# Nanobody substitutions against the tRNA-binding arm of valyl-tRNA synthetase

One arginine stood out on the helical face of the target, held by two acidic side chains of the starting nanobody at once. The target was a bacterial protein containing a valyl-tRNA synthetase tRNA-binding arm domain. All structures and binding changes here were predicted by computation, not observed.

Target sequence: MPTGSPKQKVEELLGRRDAIKGEIKRAQAEYEKFSAQNLSVEVREAKADIARLQQRLQQIETALAKLKKYW

Starting nanobody, numbered sequentially rather than by an antibody scheme: QVQLVESGGGLVQAGGSLRLSCAASGNISRLYEMGWYRQTPGSQRELVATIFMRRGPPAGNTNYVDSVKGRFTISGDNAKNTVYLQMSSLKPEDTAVYYCNLIQLPGPGSPDEEYWGQGTQVTVSS

Predicted complex (target, then binder):
Amino acid sequence: MPTGSPKQKVEELLGRRDAIKGEIKRAQAEYEKFSAQNLSVEVREAKADIARLQQRLQQIETALAKLKKYW
Amino acid sequence: QVQLVESGGGLVQAGGSLRLSCAASGNISRLYEMGWYRQTPGSQRELVATIFMRRGPPAGNTNYVDSVKGRFTISGDNAKNTVYLQMSSLKPEDTAVYYCNLIQLPGPGSPDEEYWGQGTQVTVSS
Repeated sequence: MPTGSPKQKVEELLGRRDAIKGEIKRAQAEYEKFSAQNLSVEVREAKADIARLQQRLQQIETALAKLKKYW
Repeated sequence: QVQLVESGGGLVQAGGSLRLSCAASGNISRLYEMGWYRQTPGSQRELVATIFMRRGPPAGNTNYVDSVKGRFTISGDNAKNTVYLQMSSLKPEDTAVYYCNLIQLPGPGSPDEEYWGQGTQVTVSS
């Protein structure tokens, strides 16, 4: 069963997309900072976080694409 | 492996305020998302607010449904794996069971893991 109206789902997903883009920007900034400091463990962790967030962003983008007629 | 305990619900007059808390315990990843949903009988759960959780400050990015913007504030205490929902200017239509939610982001090749609390009743009388 679908949850809520399609327009409500689009509103939710657009908000989630904005939040996750902000998290990616923070993780990218951390990656640059730790790279400049030669902190190899922190660099690997930041890179892994970016990959996790990009995967979730792609899931959100895919769901939004399926709902495009309701934007 | 993750347990969520909500608290802070109750009965309040319209225009009043409540603060919900949800503490997470167990095997929690370094990056995760917590949030609140709400549900009335006969309806599906509706998103209220989310926040990204990470070790250390500052608090992560937030998201709110339009109907609560300006009235509800989600915040996190990352050291305690705890999220709060400050609800203000409450209306009778905010009456619902509020559920805490946690989504772990284990990384590429692994599915996200989603956990729910048992719910806490919020009743706003007119």

That arginine was target R56, paired with binder E33 and D112. The site also offered a nonpolar patch (A19, I20, L53) and several acids (E23, E30, E45, D49). Each candidate was built on, and compared with, the working design, meaning the best so far. All substitutions were in the binder, and only improvements were carried forward.

## P108F and D112S

In CDR3, P108 grazed target Q55 and D112 formed a salt bridge with target R56. Swapping in P108F and D112S was predicted to leave an equally good binder. F108 lay against target A51 and Q55, possibly offsetting the bridge that serine gave up.

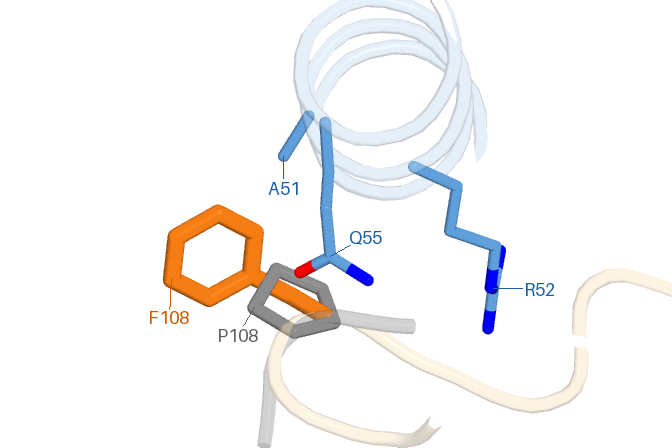
P108F beside target A51, R52 and Q55, with the old side chain gray, the new one orange and target residues blue. These views use one predicted model apiece and draw its polar contacts as dashes; the text goes by what most predictions agree on, which may be fewer bonds.

## T50R and F52Y

In CDR2, T50 brushed target R16, while F52 covered the nonpolar patch and target E23. For this variant, expected binding was on par with the working design's. Y52 kept the ring's contacts. R50 pressed against target R16, where like-charge repulsion may have cancelled the added packing.

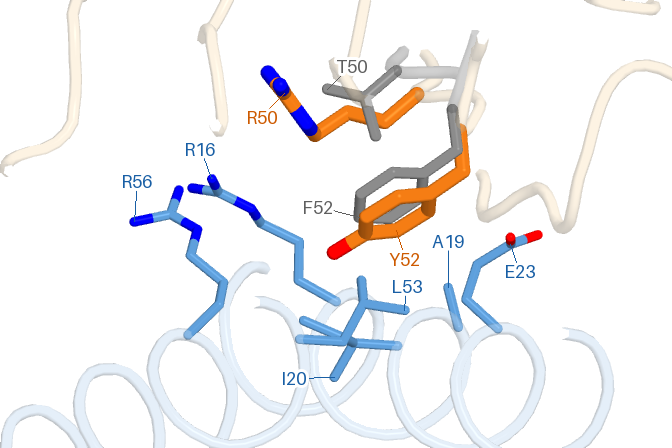
T50R and F52Y with target R16, A19, I20, E23 and L53.

## E33I and S110Y

E33 in CDR1 bridged target R16 and R56, and S110 skimmed target Q55. This candidate was modelled as likely looser than the working design. I33 met target I20, and Y110 found no steady partner. Nonpolar contact probably could not replace two salt bridges.

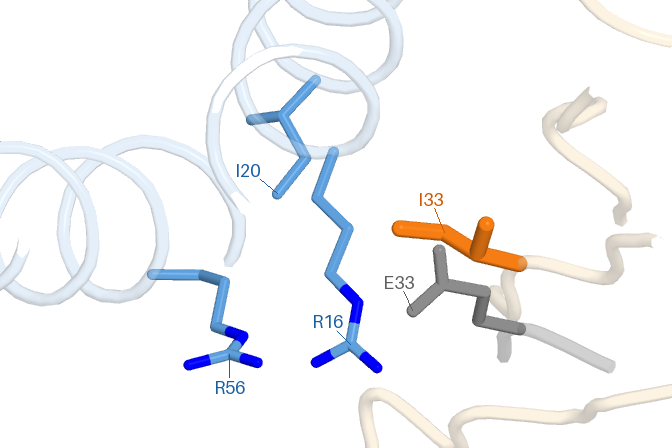
E33I with target R16, I20 and R56.

## F52L and R54I

F52 sat on the nonpolar patch, and R54 paired with target E23 and E30, close to the positive target R26. The prediction amounted to a neutral change. L52 retained target I20 and E23, while I54 made little contact. Relief of repulsion may have balanced the lost bridges.

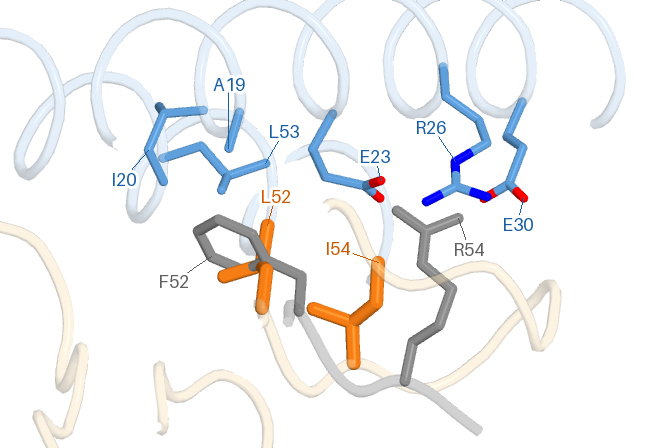
F52L and R54I with target I20, E23, R26 and E30.

## L31K and P58G

L31 rested on target D49 and L53, and P58 held target R26 by packing and a backbone hydrogen bond. In short, no change in binding was predicted. K31 bridged target E30 and D49, perhaps compensating for lost packing and for binder R54 releasing target E23.

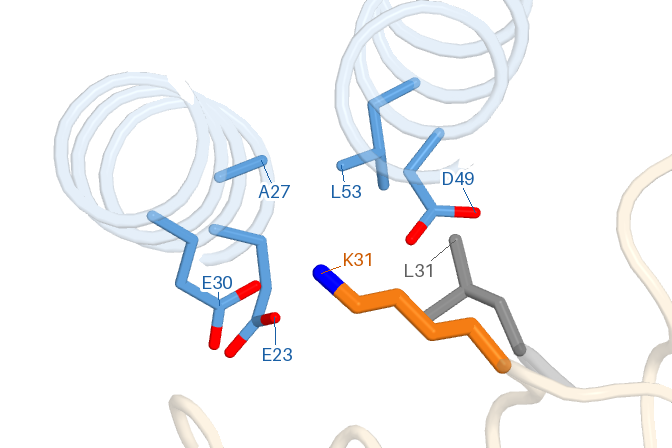
L31K with target E30, D49 and L53.

## A59F and L105G

A59 made a backbone hydrogen bond to target R26. L105 made one to target R52 and leaned on target R52 and R56. Introducing both substitutions left predicted affinity about the same. F59 had no stable contact and G105 scarcely reached target R52, suggesting that the old contacts were dispensable.

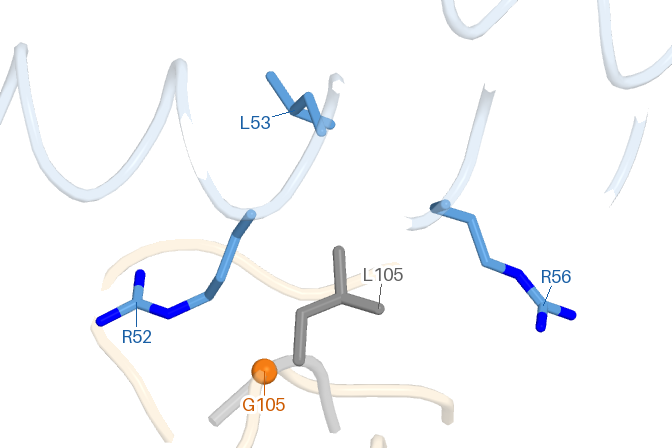
L105G with target R52, L53 and R56.

## R30D and R54Y

Both arginines paired with acids, R30 with target E45 and D49, and R54 with target E23 and E30. Binding was expected to be weaker than the working design's. D30 turned to target R52, and Y54 hydrogen-bonded to target E23. Removing positive charge from two positions facing acids was the likely cost.

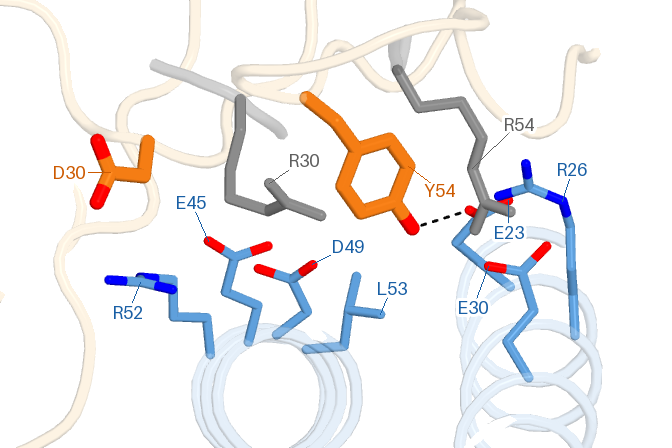
R30D and R54Y with target E23, E30, E45, D49 and R52.

## L31S and F52Y

L31 touched target D49 and shared target L53 with F52. The computed result was a looser binder. S31 hydrogen-bonded to target D49 and Y52 kept the patch, but binder R30 lost both salt bridges. A small polar residue at 31 may have supported CDR1 poorly, though tyrosine could have contributed.

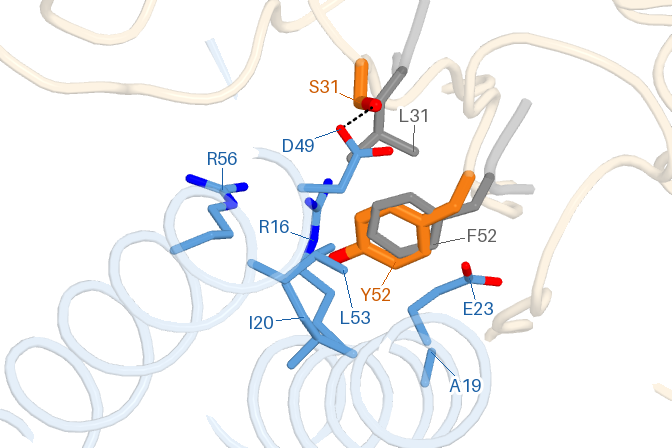
L31S and F52Y with target I20, E23, D49 and L53.

## A59Q and G107R

A59 bonded through its backbone to target R26, and G107 lay at the fringe of target R52 and Q55. Overall, the pair was predicted to be neutral. Q59 kept the backbone bond and R107 stayed peripheral, so neither side chain appeared to add anything.

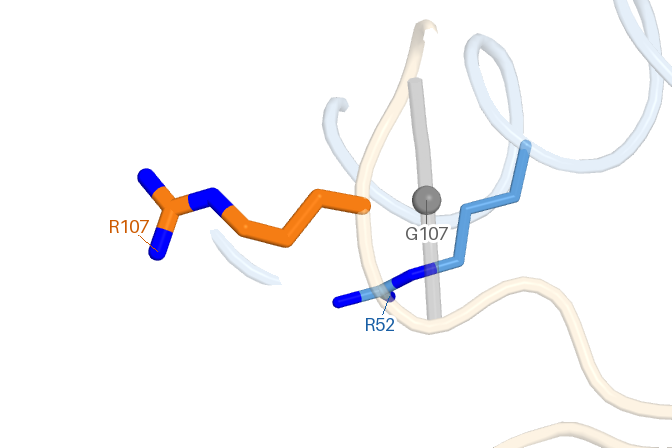
G107R near target R52.

## R30K and E33Q

R30 bridged target E45 and D49, while E33 bridged target R16 and R56. Put briefly, predicted binding was far worse. K30 kept only target E45, and Q33 had no lasting contact. These conservative-looking substitutions removed three of those pairings. As with E33I, losing the charge between two target arginines probably mattered, although it was never tested alone.

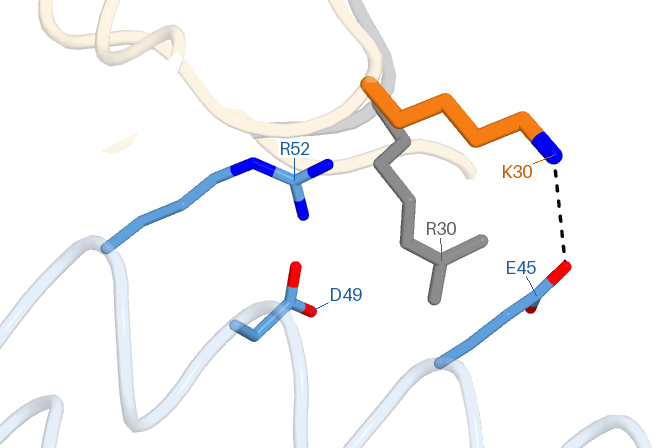
R30K with target E45, D49 and R52.

## L31D and F52K

L31 and F52 together covered the target's nonpolar patch. Swapping in aspartate and lysine was predicted to leave a far weaker binder. No reliable bound arrangement emerged, so the new contacts were unknown. Plausibly, D31 repelled target D49 and K52 was costly to bury.

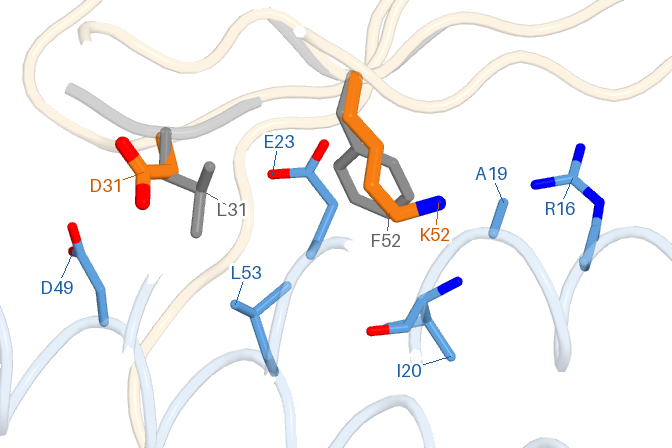
L31D and F52K laid onto the earlier design's pose, with target A19, I20, D49 and L53.

## L105P and P111R

L105 engaged target R52 and R56, whereas P111 had no steady partner. For this variant, expected affinity fell below the working design's. P105 touched only target R52 and lost the backbone bond, and R111 stayed unengaged. Since glycine had been tolerated at 105, altered loop shape was a likelier cause than lost packing.

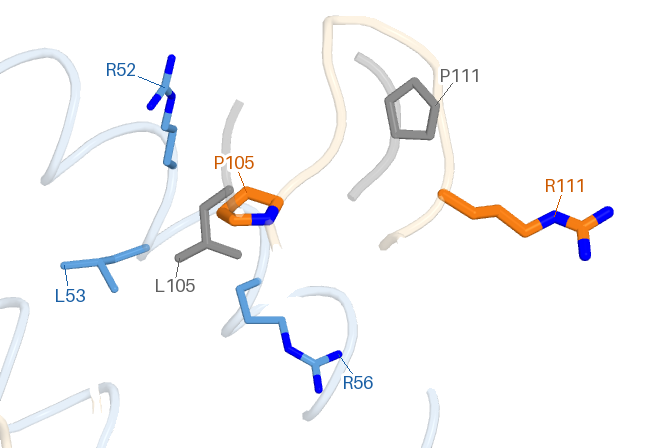
L105P and P111R with target R52, L53 and R56.

## F52L and P108R

F52 spanned target A19, I20, E23 and L53, and P108 only just reached target Q55. The candidate was modelled as level with the working design. L52 gave up target L53, and R108 made a backbone hydrogen bond to target Q55. Again, an aromatic ring at binder position 52 seemed unnecessary.

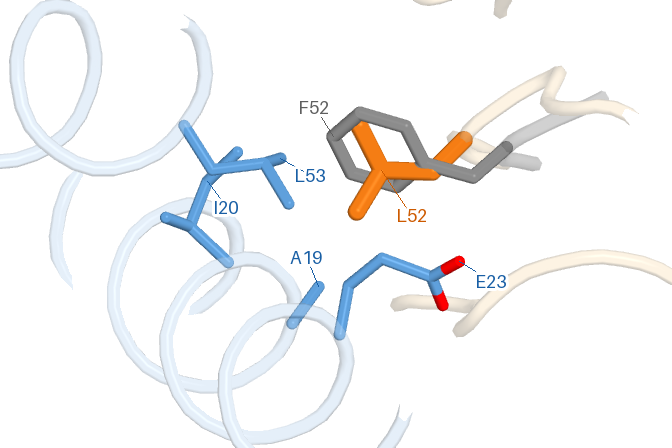
F52L with target A19, I20, E23 and L53.

## L31M and P57R

L31 lay against target D49 and L53, while P57 in CDR2 made no consistent contact. The prediction was an improvement, and this candidate became the working design. M31 kept both partners and added target R52. R57 bridged target E30 and rested on target F34. Flexible nonpolar packing and a new charge pair could each have helped, apparently outweighing lost contacts with target R26.

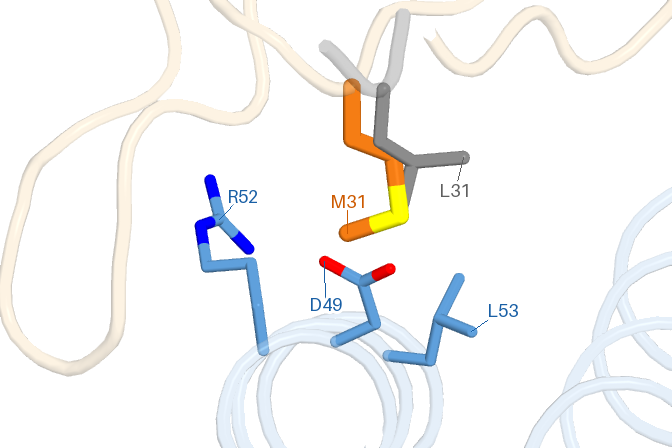
L31M with target D49, R52 and L53.

## M31K and D112E

In the new working design, M31 touched target D49, R52 and L53, and D112 bridged target R52 and R56. In brief, much worse binding was predicted. K31 swung to target E23, which binder R54 released, and E112 held only target R56. Lysine at 31 had been tolerated earlier, so the cost may have reflected the changed surroundings or the longer acid.

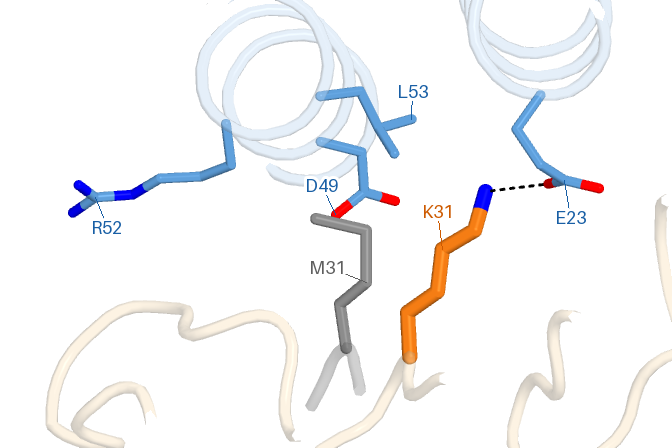
M31K with target E23, D49, R52 and L53.

## F52Y and P108R

F52 covered the nonpolar patch, and P108 now rested on target A51. Making both substitutions gave a weaker predicted binder. Y52 lost target L53, R108 merely brushed target Q55, and binder R54 lost its bridge to target E23. Each substitution had appeared in a neutral candidate, so their effects probably depended on context.

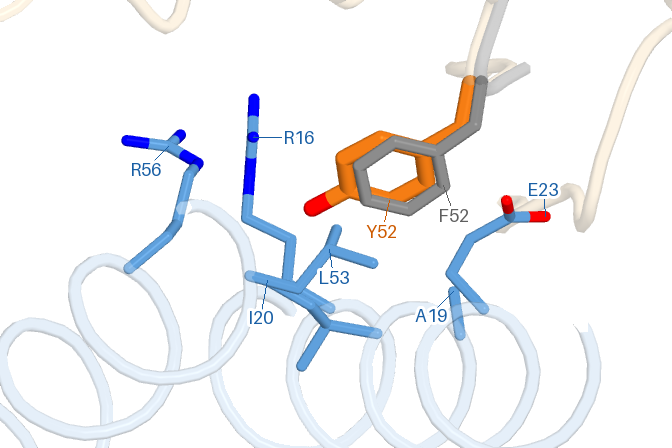
F52Y with target A19, I20, E23 and L53.

## R54N and D112E

R54 now bridged target E23, E30 and D49, and D112 paired with target R52 and R56. Binding was expected to be far weaker than the working design's. N54 offered only a hydrogen bond to target D49, and E112 again missed target R52. Losing charge pairs in two loops at once was the likely reason.

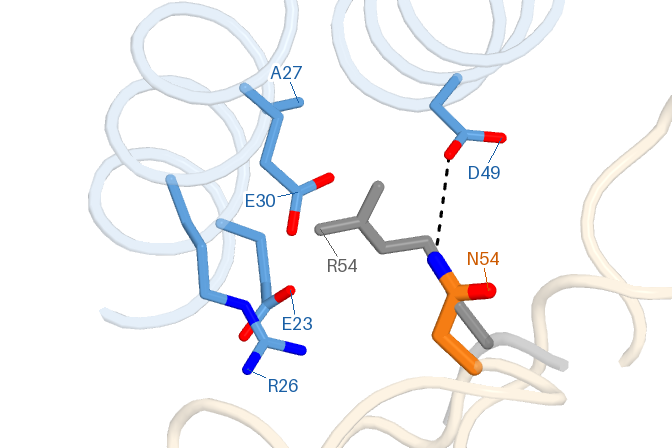
R54N with target E23, R26, E30 and D49.

## I103V and D112Q

I103 grazed target R56, while D112 held target R52 and R56. This candidate was computed to bind more loosely. V103 remained marginal and Q112 found no regular partner. The missing negative charge was a plausible cause, though the starting design had tolerated D112S alongside P108F.

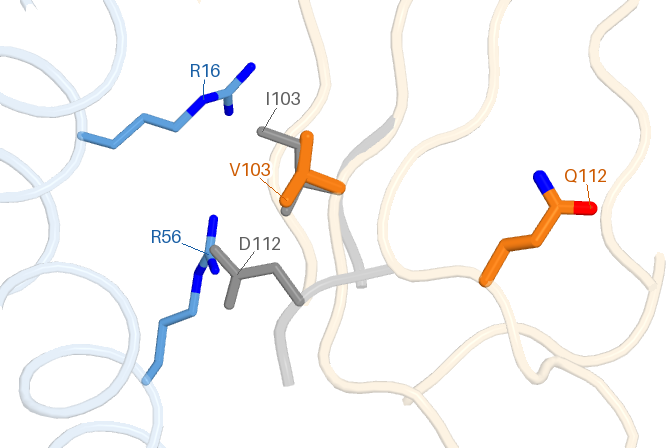
I103V and D112Q with target R16 and R56, the old binder laid onto the new pose.

## F52I and L105Q

F52 contacted the nonpolar patch and target E23, and L105 lay along target R52 and R56. The pair was a predicted improvement and was carried forward. I52 kept target A19, I20 and E23, and Q105 stayed against target R56. Both Q105 and binder P106 made backbone hydrogen bonds to target R52. The loops may have seated better, but neither substitution could be credited separately.

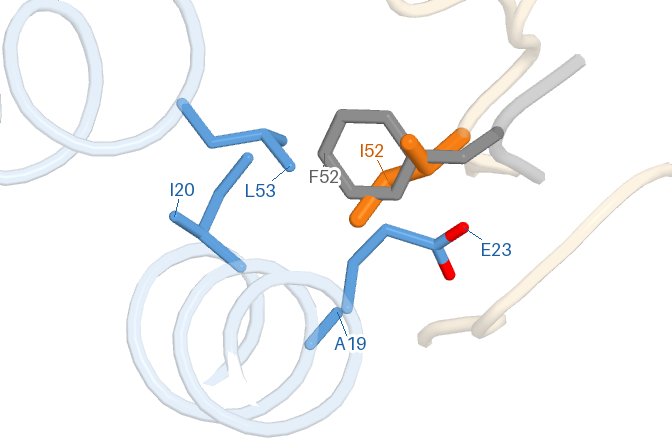
F52I with target A19, I20, E23 and L53.

## L31M, F52I, P57R and L105Q together

The best design overall carried these four substitutions. It was predicted to bind far better than the start, with a confidently modelled interface.

Final sequence: QVQLVESGGGLVQAGGSLRLSCAASGNISRMYEMGWYRQTPGSQRELVATIIMRRGRPAGNTNYVDSVKGRFTISGDNAKNTVYLQMSSLKPEDTAVYYCNLIQQPGPGSPDEEYWGQGTQVTVSS

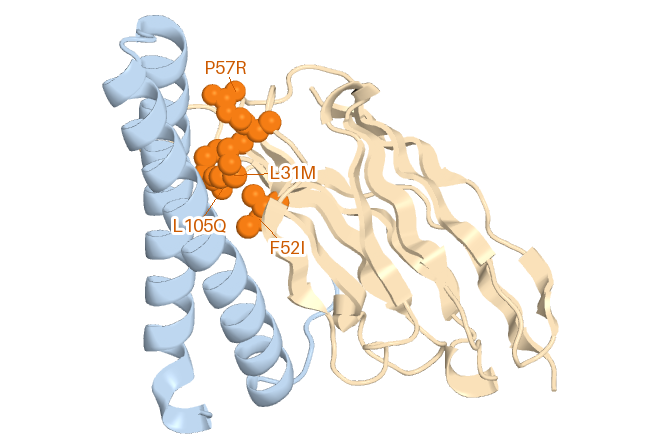
The final complex, with the target pale blue, the binder pale orange and side chains that differ from the start as orange spheres.

## What the target wanted from a binder

The predictions favored matched charges around a nonpolar center, although paired substitutions left each position's role an inference. Arginines at binder positions 30, 54 and 57 served target E23, E30, E45 and D49. Binder E33 answered target R16 and R56, supported by D112, where the short acid fared better than glutamate.

Between these groups, the favored residues were a flexible, nonpolar methionine at binder position 31, over target L53, and an aliphatic isoleucine at binder position 52, over target A19 and I20. Glutamine suited binder position 105, lying against target R56 while the loop's backbone bonded to target R52.

The predictions argued against neutralizing binder E33, charging positions 31 and 52 together, or removing several salt bridges at once. Tyrosine at binder position 52 never featured in a gain, and changing the prolines of CDR3 through L105P with P111R was disfavored.